# A nanobody against an Immunity protein 35 domain-containing protein

The target was an Immunity protein 35 domain-containing protein from Burkholderiaceae, possibly a single domain of it.

Target sequence: MELTAERAKEIAQHAITKAGWDGNDAIVVDEYTQEFDVGWVFYYQSARFLETGEFGFSLVGNAPVFVSRQDGYTAFISYLRPVVESIEAFRACGDANAYQVGKVRLTGWLPGADRVEAIQLVRKFASLSLEGAKQAVDCCLASQNADIDTSDVASAKDLVARLAEIGFLSAVVYRSAVA

Starting nanobody, numbered sequentially along the chain: QVQLQESGGGLVQAGGSLTLSCAVSGLTFSNYIMGWFRQAPGKEREFVAAIDVGSGKLYYTDSVKGRFTISRDNAKNTVFLQMNSLKPEDTAVYYCAAIRPLTSPSGKPLFPEVYWGQGTQVTVSS

Structure prediction before any mutation:
């Protein structure tokens, strides 16, 4: 059963209160709420700071709360990355705090995809033998996923972008923050 | 572009002293509250000290009052944290923050805008 925004806000407020922020007067600030197809991100602040403007009451660096639309999954998410990255992590693996790793999953291809160039890109970014790179690309062309390790997340992102330019579908793999 | 660069961290014996510095560029220093926050392993980032650069008003968390002193050099756009009588529980990564108070057109306080440094490790051995 999908949640309403009002129910999601109640869940977020409960989590915020349970976390016990300084002064224990943190409230959701409705005008900051962001809605996505998969849920909501709620922002919150000290009620006394909102009334007085006194810096001494202000919360700084407090993590916003994501609540999923489908089942009320709730997580405090990082303010150190764009919210859309936490939303995409949730879409990819159900964990809004999951992070990208140096691994690319080939998932498909479009008409006109350039097999030869894909093999060269995979060799370059994954340090695979020619045969290993051919195997990965050919698995993808046969409608099977193939995973490719890269040296870091930046290389994985670059490989995904370059593969897209030549007609291959892929994504950077996510790992759970807790696992 | 706003940049905050911390320095001065290191290993020190309990009871010792360290001075942290944070050099700031890409902003109008006097418009900011400059702060220090710290994060120990497995804990959330917590407030340590701040100075309103414009007014000079000082803020400290209770656990550091009397031991830590925040100050600034406006000519160098730099904020300092003098840490004395260090304890093992002061061990953490210390982050500099530039905090800009914001208000709505109607005069209501808004969430402050915050820029963070990359952090400097402070380790206090027993």
């Amino acid at each position: 059963m999908e949640l309403t925004a009002e129910r999601a806000k109640e869940i977020a407020q409960h989590a915020i209160t349970k976390a016990g922020w300084d002064g224990n007067d943190a409230i959701v600030v409705d005008e900051y709420t962001q809605e996505f197809d998969v849920g909501w991100v709620f922002y919150y602040q000290s009620a006394r700071f909102l009334e007085t403007g006194e810096f001494g009451f202000s919360l700084v660096g407090n993590a916003p709360v994501f609540v999923s639309r489908q089942d009320g999954y709730t997580a405090f998410i990082s303010y150190l990355r764009p919210v859309v990255e936490s939303i995409e992590a949730f879409r990819a693996c159900g964990d809004a705090n999951a992070y990208q790793v140096g691994k690319v999953r080939l998932t498909g291809w479009l008409p006109g995809a350039d097999r030869v160039e894909a093999i060269q890109l995979v060799r370059k970014f994954a340090s695979l033998s020619l045969e290993g790179a051919k195997q990965a690309v050919d698995c993808c062309l046969a409608s099977q996923n193939a995973d490719i390790d890269t040296s870091d997340v930046a290389s994985a992102k670059d490989l995904v972008a370059r593969l897209a330019e030549i007609g291959f579908l892929s994504a950077v793999v996510y790992r759970s923050a807790v696992a | 572009q706003v940049q905050l660069q911390e320095s001065g961290g290191g290993l020190v014996q309990a009871g010792g002293s360290l001075t942290l510095s944070c050099a700031v560029s890409g902003l109008t220093f006097s418009n900011y509250i400059m702060g220090w926050f710290r994060q120990a392993p497995g804990k959330e980032r917590e407030f340590v000290a701040a100075i309103d650069v414009g007014s000079g008003k000082l803020y400290y968390t209770d656990s550091v009052k009397g031991r830590f002193t925040i100050s600034r050099d406006n000519a160098k756009n730099t904020v300092f944290l003098q840490m004395n009588s260090l304890k093992p529980e002061d061990t953490a990564v210390y982050y500099c923050a530039a905090i800009r108070p914001l208000t709505s057109p109607s005069g209501k306080p808004l969430f402050p805008e915050v820029y963070w440094g990359q952090g400097t490790q402070v380790t206090v051995s027993s």

All structures here were computed, and every verdict on binding is a prediction drawn from a modelled interface rather than a measurement.

## Along CDR3

The first step tested L102→P, which gave a looser predicted binder than the reference, at this point the starting nanobody. L102, in the binder's CDR3, had made no lasting contact with the target, yet the proline variant could not be placed reliably. Proline restricts the backbone and may have disturbed the loop, but the contacts offer no explanation.

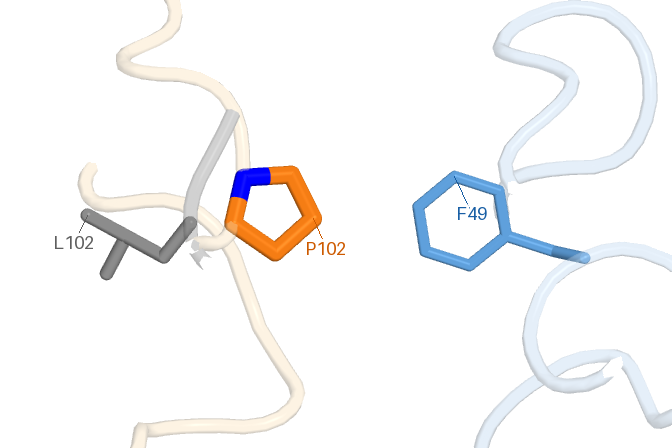
The binder's L102→P near the target's F49, with the old side chain in gray, the new one in orange and target residues in blue. Here and below, any dashes link polar atoms that lie close in one sampled model; the description keeps to bonds found in a majority of the models.

The I99→V variant was predicted to perform far worse than the reference. I99, at the base of CDR3, had rested against the target's F55 and V60, and with valine no dependable binding mode emerged. Valine is just one carbon smaller, which suggests that this hydrophobic contact needed the full reach of isoleucine.

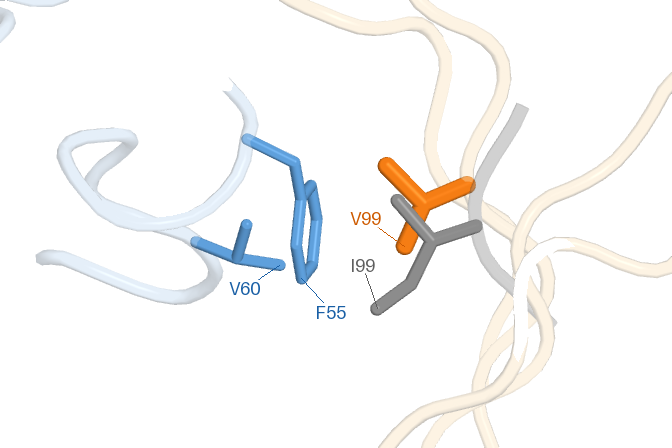
I99→V beside the target's F55 and V60.

Predicted binding fell after L110→Y. The leucine had only grazed the target's Y32 and F49, and the tyrosine variant had no well-defined position on the target. A larger, stiffer ring may have been hard to accommodate, although such slight contacts say little about the cause.

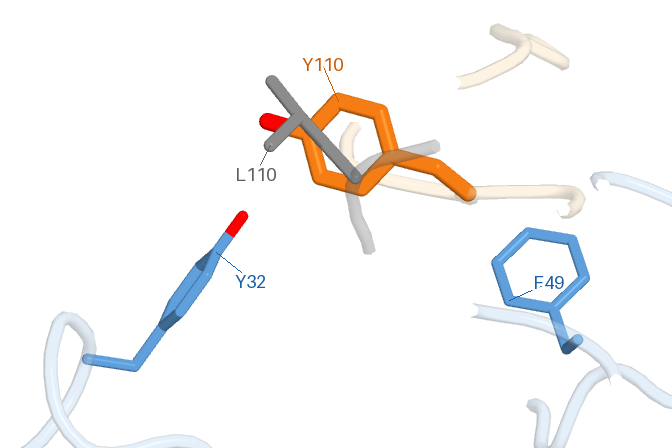
L110→Y, with the variant laid onto the earlier design's pose, near the target's Y32 and F49.

Next came S104→G/F111→L, a looser binder than the reference in the prediction. Neither residue at binder position 104 held a contact. F111 had lain against the target's V29, Y32, Y43, Y44 and Q45, with a backbone hydrogen bond to Y32, whereas leucine retained only the packing with Y32, Y43 and Q45. That smaller footprint may have been the cost, but the two mutations were not separated here.

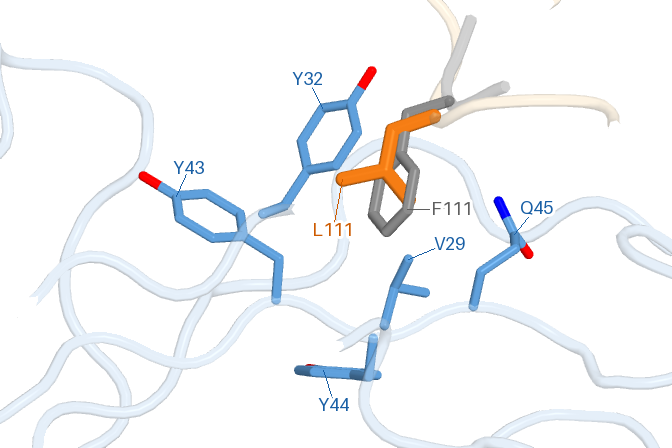
F111→L among the target's V29, Y32, Y43, Y44 and Q45.

The I99→W/F111→L variant fared far worse than the reference in the model, and its placement was too uncertain to read contacts from. Tryptophan plausibly crowded the target's F55 and V60, where isoleucine had fitted, while leucine again removed the ring from the patch around the target's Y32. Either could have contributed.

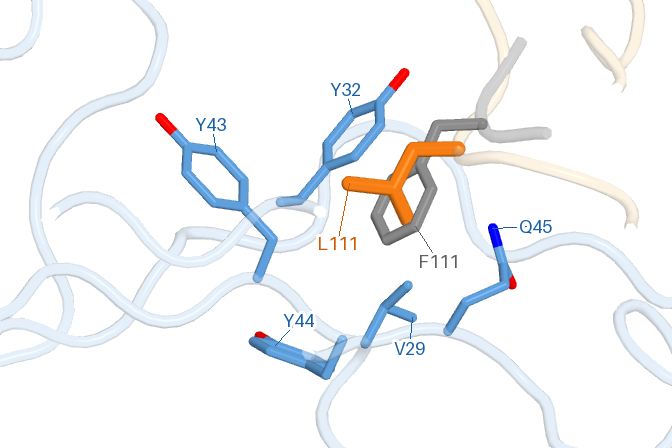
F111→L with the target's V29, Y32, Y43, Y44 and Q45.

After I99→Q/L110→A, expected binding dropped sharply, and again no convincing complex formed. Glutamine brought a polar amide to the position facing the target's hydrophobic F55 and V60, and alanine removed most of a side chain that had brushed Y32 and F49. Although the blame cannot be divided, smaller, larger and polar replacements for I99 had now all appeared in much poorer designs.

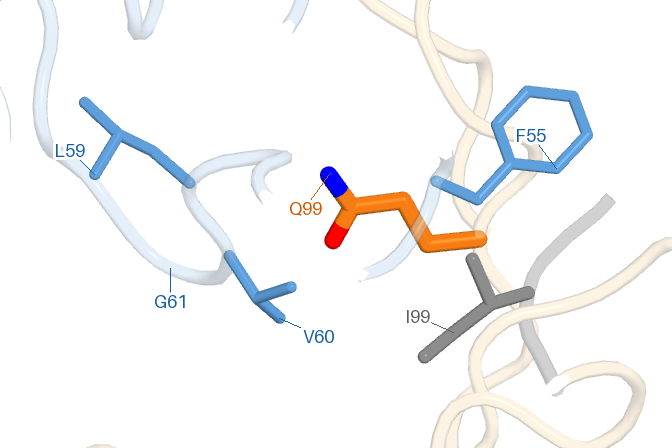
I99→Q near the target's F55, L59, V60 and G61.

## Around the target's V60, F55 and F49

The next step, V114→T, produced a much looser predicted binder than the reference. V114, late in CDR3, had joined the binder's F37, I99 and W116 in contacting the target's V60, and the threonine variant could not be docked with confidence. Threonine has nearly the shape of valine, so the likely problem was a hydroxyl replacing a methyl in a greasy cluster.

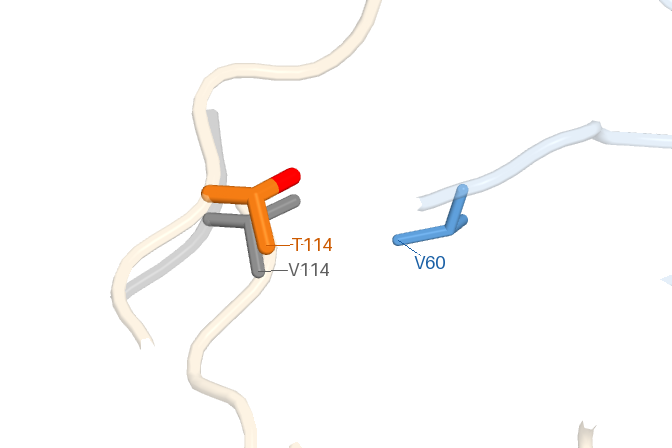
V114→T next to the target's V60.

The P101→Y/L102→P variant was predicted to outperform the reference, and it became the new reference. P101 had made no lasting contact, but tyrosine lay against the target's F49, F55 and S58 and hydrogen-bonded to S58. Its ring suited the two phenylalanines, and its hydroxyl offered a partner for the serine. P102 stayed clear of the target, and since L102→P alone had been unfavorable, the tyrosine probably drove the gain.

The surrounding contacts shifted too. The binder's framework F47 met the target's F55, S104 reached Y32, and S106 gained a backbone hydrogen bond to E31, while P109 let go of F49, L50 and G53.

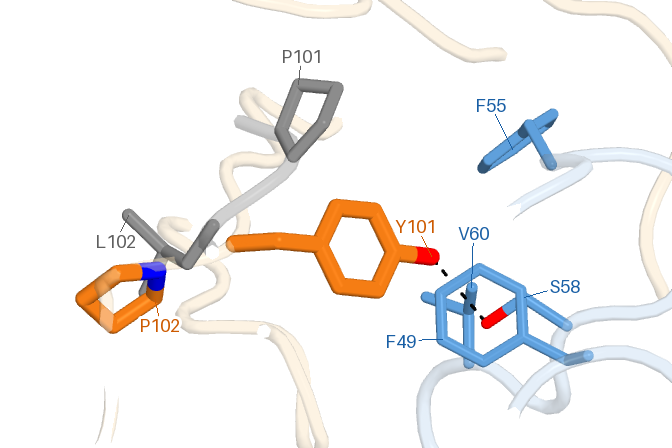
P101→Y/L102→P with the target's F49, F55, S58 and V60.

Modelled binding fell steeply after Y59→V/Y101→W. Y59, in CDR2, had covered the target's F55 and G56 and hydrogen-bonded to E54, while Y101 had engaged F49, F55 and S58. The variant had no trustworthy placement. Valine lacks the reach of tyrosine, tryptophan is bulkier, and neither has a hydroxyl, so both mutations could have loosened the hold on F55 and its neighbors.

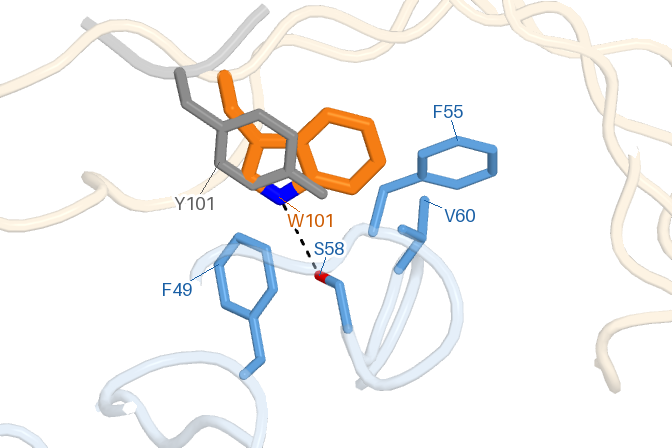
Y101→W beside the target's F49, F55, S58 and V60.

Testing F111→P/V114→I gave a far looser predicted binder than the reference, with no settled binding mode. In the reference, F111 now sat against the target's Y32 and Y43, and V114 only skimmed V60. Proline would shorten the side chain and constrain the loop, and isoleucine would add bulk near V60, but their effects could not be told apart.

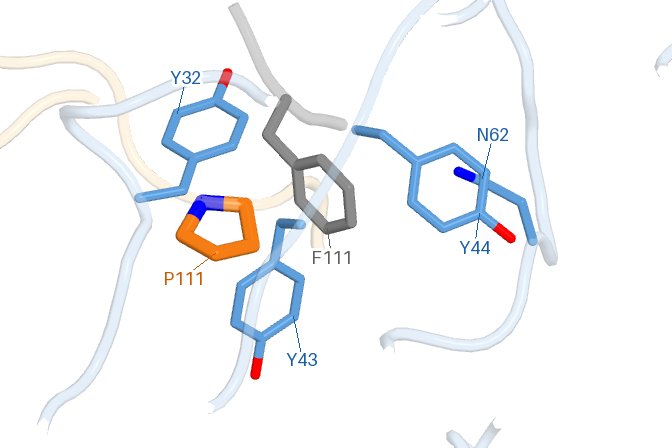
F111→P near the target's Y32, Y43, Y44 and N62.

## Around the target's E31, Y32 and Y43

The S104→G variant performed better than the reference in the prediction and was carried forward. Serine had hydrogen-bonded to the target's E31 and leaned on Y32, whereas glycine made only glancing contact with either. The binder's P105 now settled against Y32, and L110 lost its contact there. Giving up a hydrogen bond would not itself explain a gain, so perhaps glycine let the loop turn more comfortably and seat the adjacent proline.

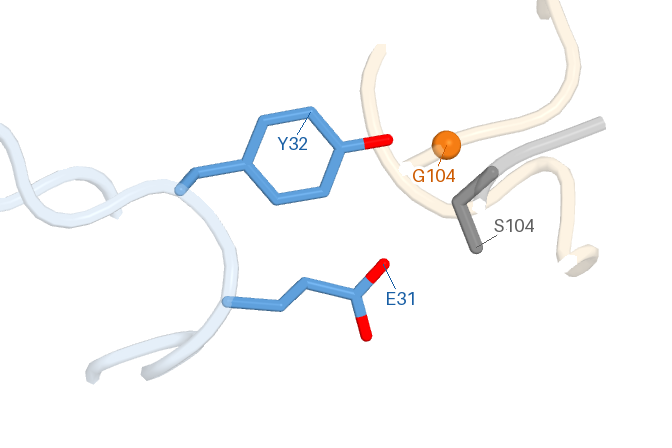
S104→G beside the target's E31 and Y32.

Expected binding was greatly reduced after Y101→S/F111→V, and the model found no reliable arrangement for the complex. Both mutations replaced a binder ring with a short side chain, one facing the target's F49, F55 and S58 and the other facing Y32 and Y43. Serine kept a hydroxyl but had far less reach. Thinning both aromatic contacts at once probably left too little to hold CDR3.

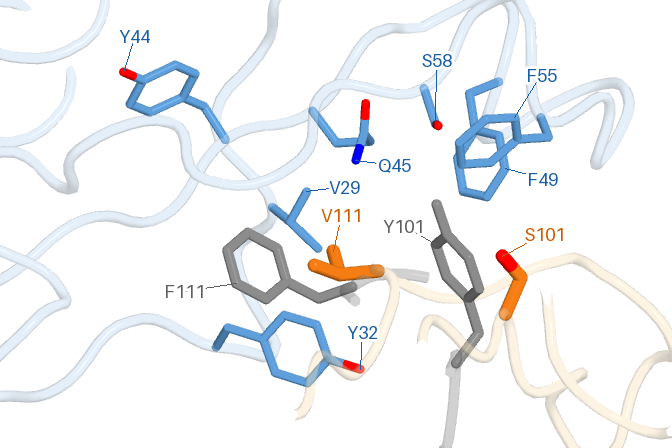
Y101→S/F111→V with the target's V29, Y32, Y44, Q45, F49, F55 and S58.

The following step, S106→R/F111→Y, yielded a looser predicted binder than the reference. Arginine lay along the target's E31 and formed a salt bridge with it, replacing the backbone and side-chain hydrogen bonds of S106. Y111 kept the contacts with Y32 and Y43 and added a hydrogen bond to the backbone of the target's N62, while the binder's L110 gained V29 and Y32.

These additions look attractive, and they do not account for the decline. Possibly a flexible arginine anchored the loop less well than serine, or the new tyrosine hydroxyl was costly to bury. Neither mutation was tested alone.

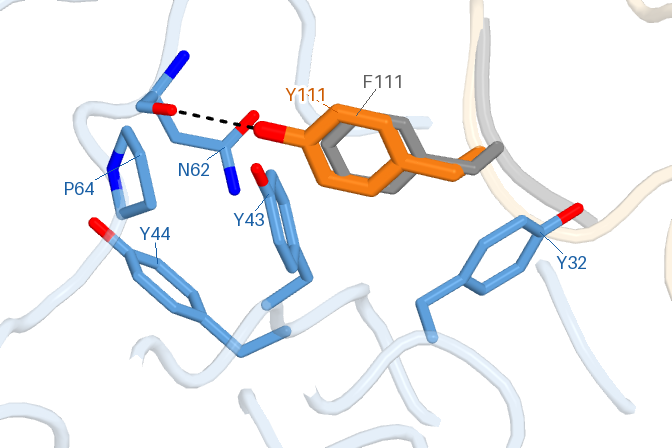
F111→Y among the target's Y32, Y43, Y44, N62 and P64.

The F111→L variant was computed to bind better than the reference and replaced it. Leucine preserved the contacts with the target's Y32 and Y43, and the neighboring L110 gained V29, so a smaller hydrophobic side chain may have let this stretch settle closer.

The result depended on context. S104→G and F111→L together had been unfavorable in the starting nanobody, yet each helped in turn once Y101 and P102 were present. By then F111 had a narrower footprint, so its ring presumably had less to lose.

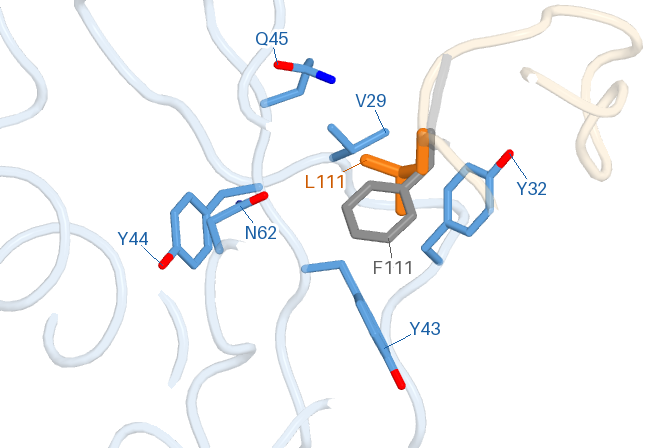
F111→L with the target's V29, Y32, Y43, Y44, Q45 and N62.

## The target's F49, F55 and S58

Predicted binding dropped heavily after Y101→R. Arginine held no lasting contact, forfeiting the tyrosine's packing with the target's F49, F55 and S58 and its hydrogen bond to S58. Further along the binder's loop, P105 came away from E31 and Y32, and S106 lost its backbone hydrogen bond to E31. A new contact between framework R45 and the target's Y79 did not compensate. This single mutation suggests that Y101 both filled an aromatic site and steadied the rest of CDR3.

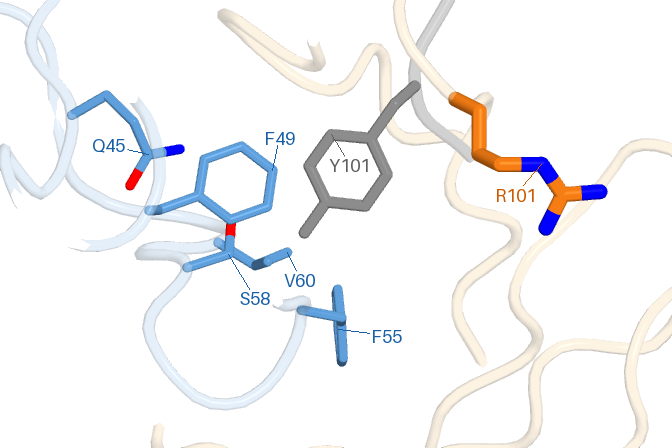
Y101→R near the target's Q45, F49, F55, S58 and V60.

## The whole interface

The best design carried P101→Y/L102→P/S104→G/F111→L. It was predicted to bind far better than the starting nanobody, with moderate confidence in the modelled interface.

Final sequence: QVQLQESGGGLVQAGGSLTLSCAVSGLTFSNYIMGWFRQAPGKEREFVAAIDVGSGKLYYTDSVKGRFTISRDNAKNTVFLQMNSLKPEDTAVYYCAAIRYPTGPSGKPLLPEVYWGQGTQVTVSS

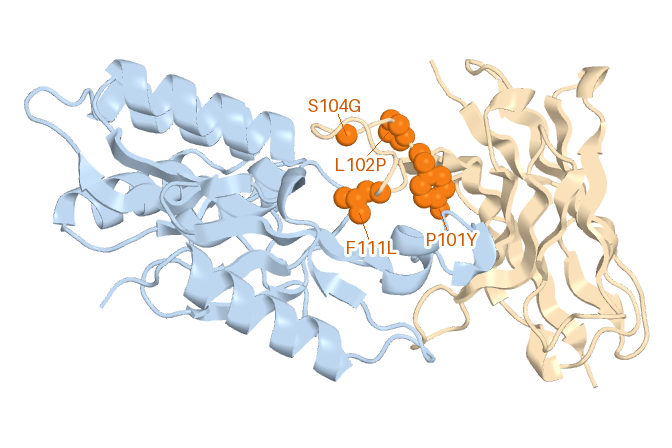
The whole final complex, with the target in pale blue, the binder in pale orange and the side chains that differ from the start as orange spheres.

The predictions favor a binder that surrounds the target's F55 with hydrophobic and aromatic side chains, here I33, F47, A50, Y59, I99 and Y101, with K57 forming a salt bridge to the target's E54 at the edge. Position 101 did best as tyrosine, which joined F49 and F55 while hydrogen-bonding to S58. Position 99 did best as isoleucine, spanning F55 and V60. The binder's F37 and P112 also covered V60, and W116 met the target's Y79.

Around the target's E31 and Y32, the models favor a loop with glycine at 104, proline at 105 and a hydrogen-bonding serine at 106. Leucines suited the next stretch, with L110 against the target's V29, Y32 and L50 and making a backbone hydrogen bond to Q45, and L111 against Y32 and Y43. The preferences for G104 and L111 appeared only with Y101 and P102 in place.

The predictions argue against shortening I99, or putting arginine at 101, tyrosine at 110 or a polar threonine at 114. Bulky or polar residues at 99, valine at 59, and proline or valine at 111 are also suspect, though they were seen only in paired mutations. Extra polar contacts did not guarantee better predicted binding, and the favored designs combined well-fitted hydrophobic side chains with a loop shape that kept them against the target.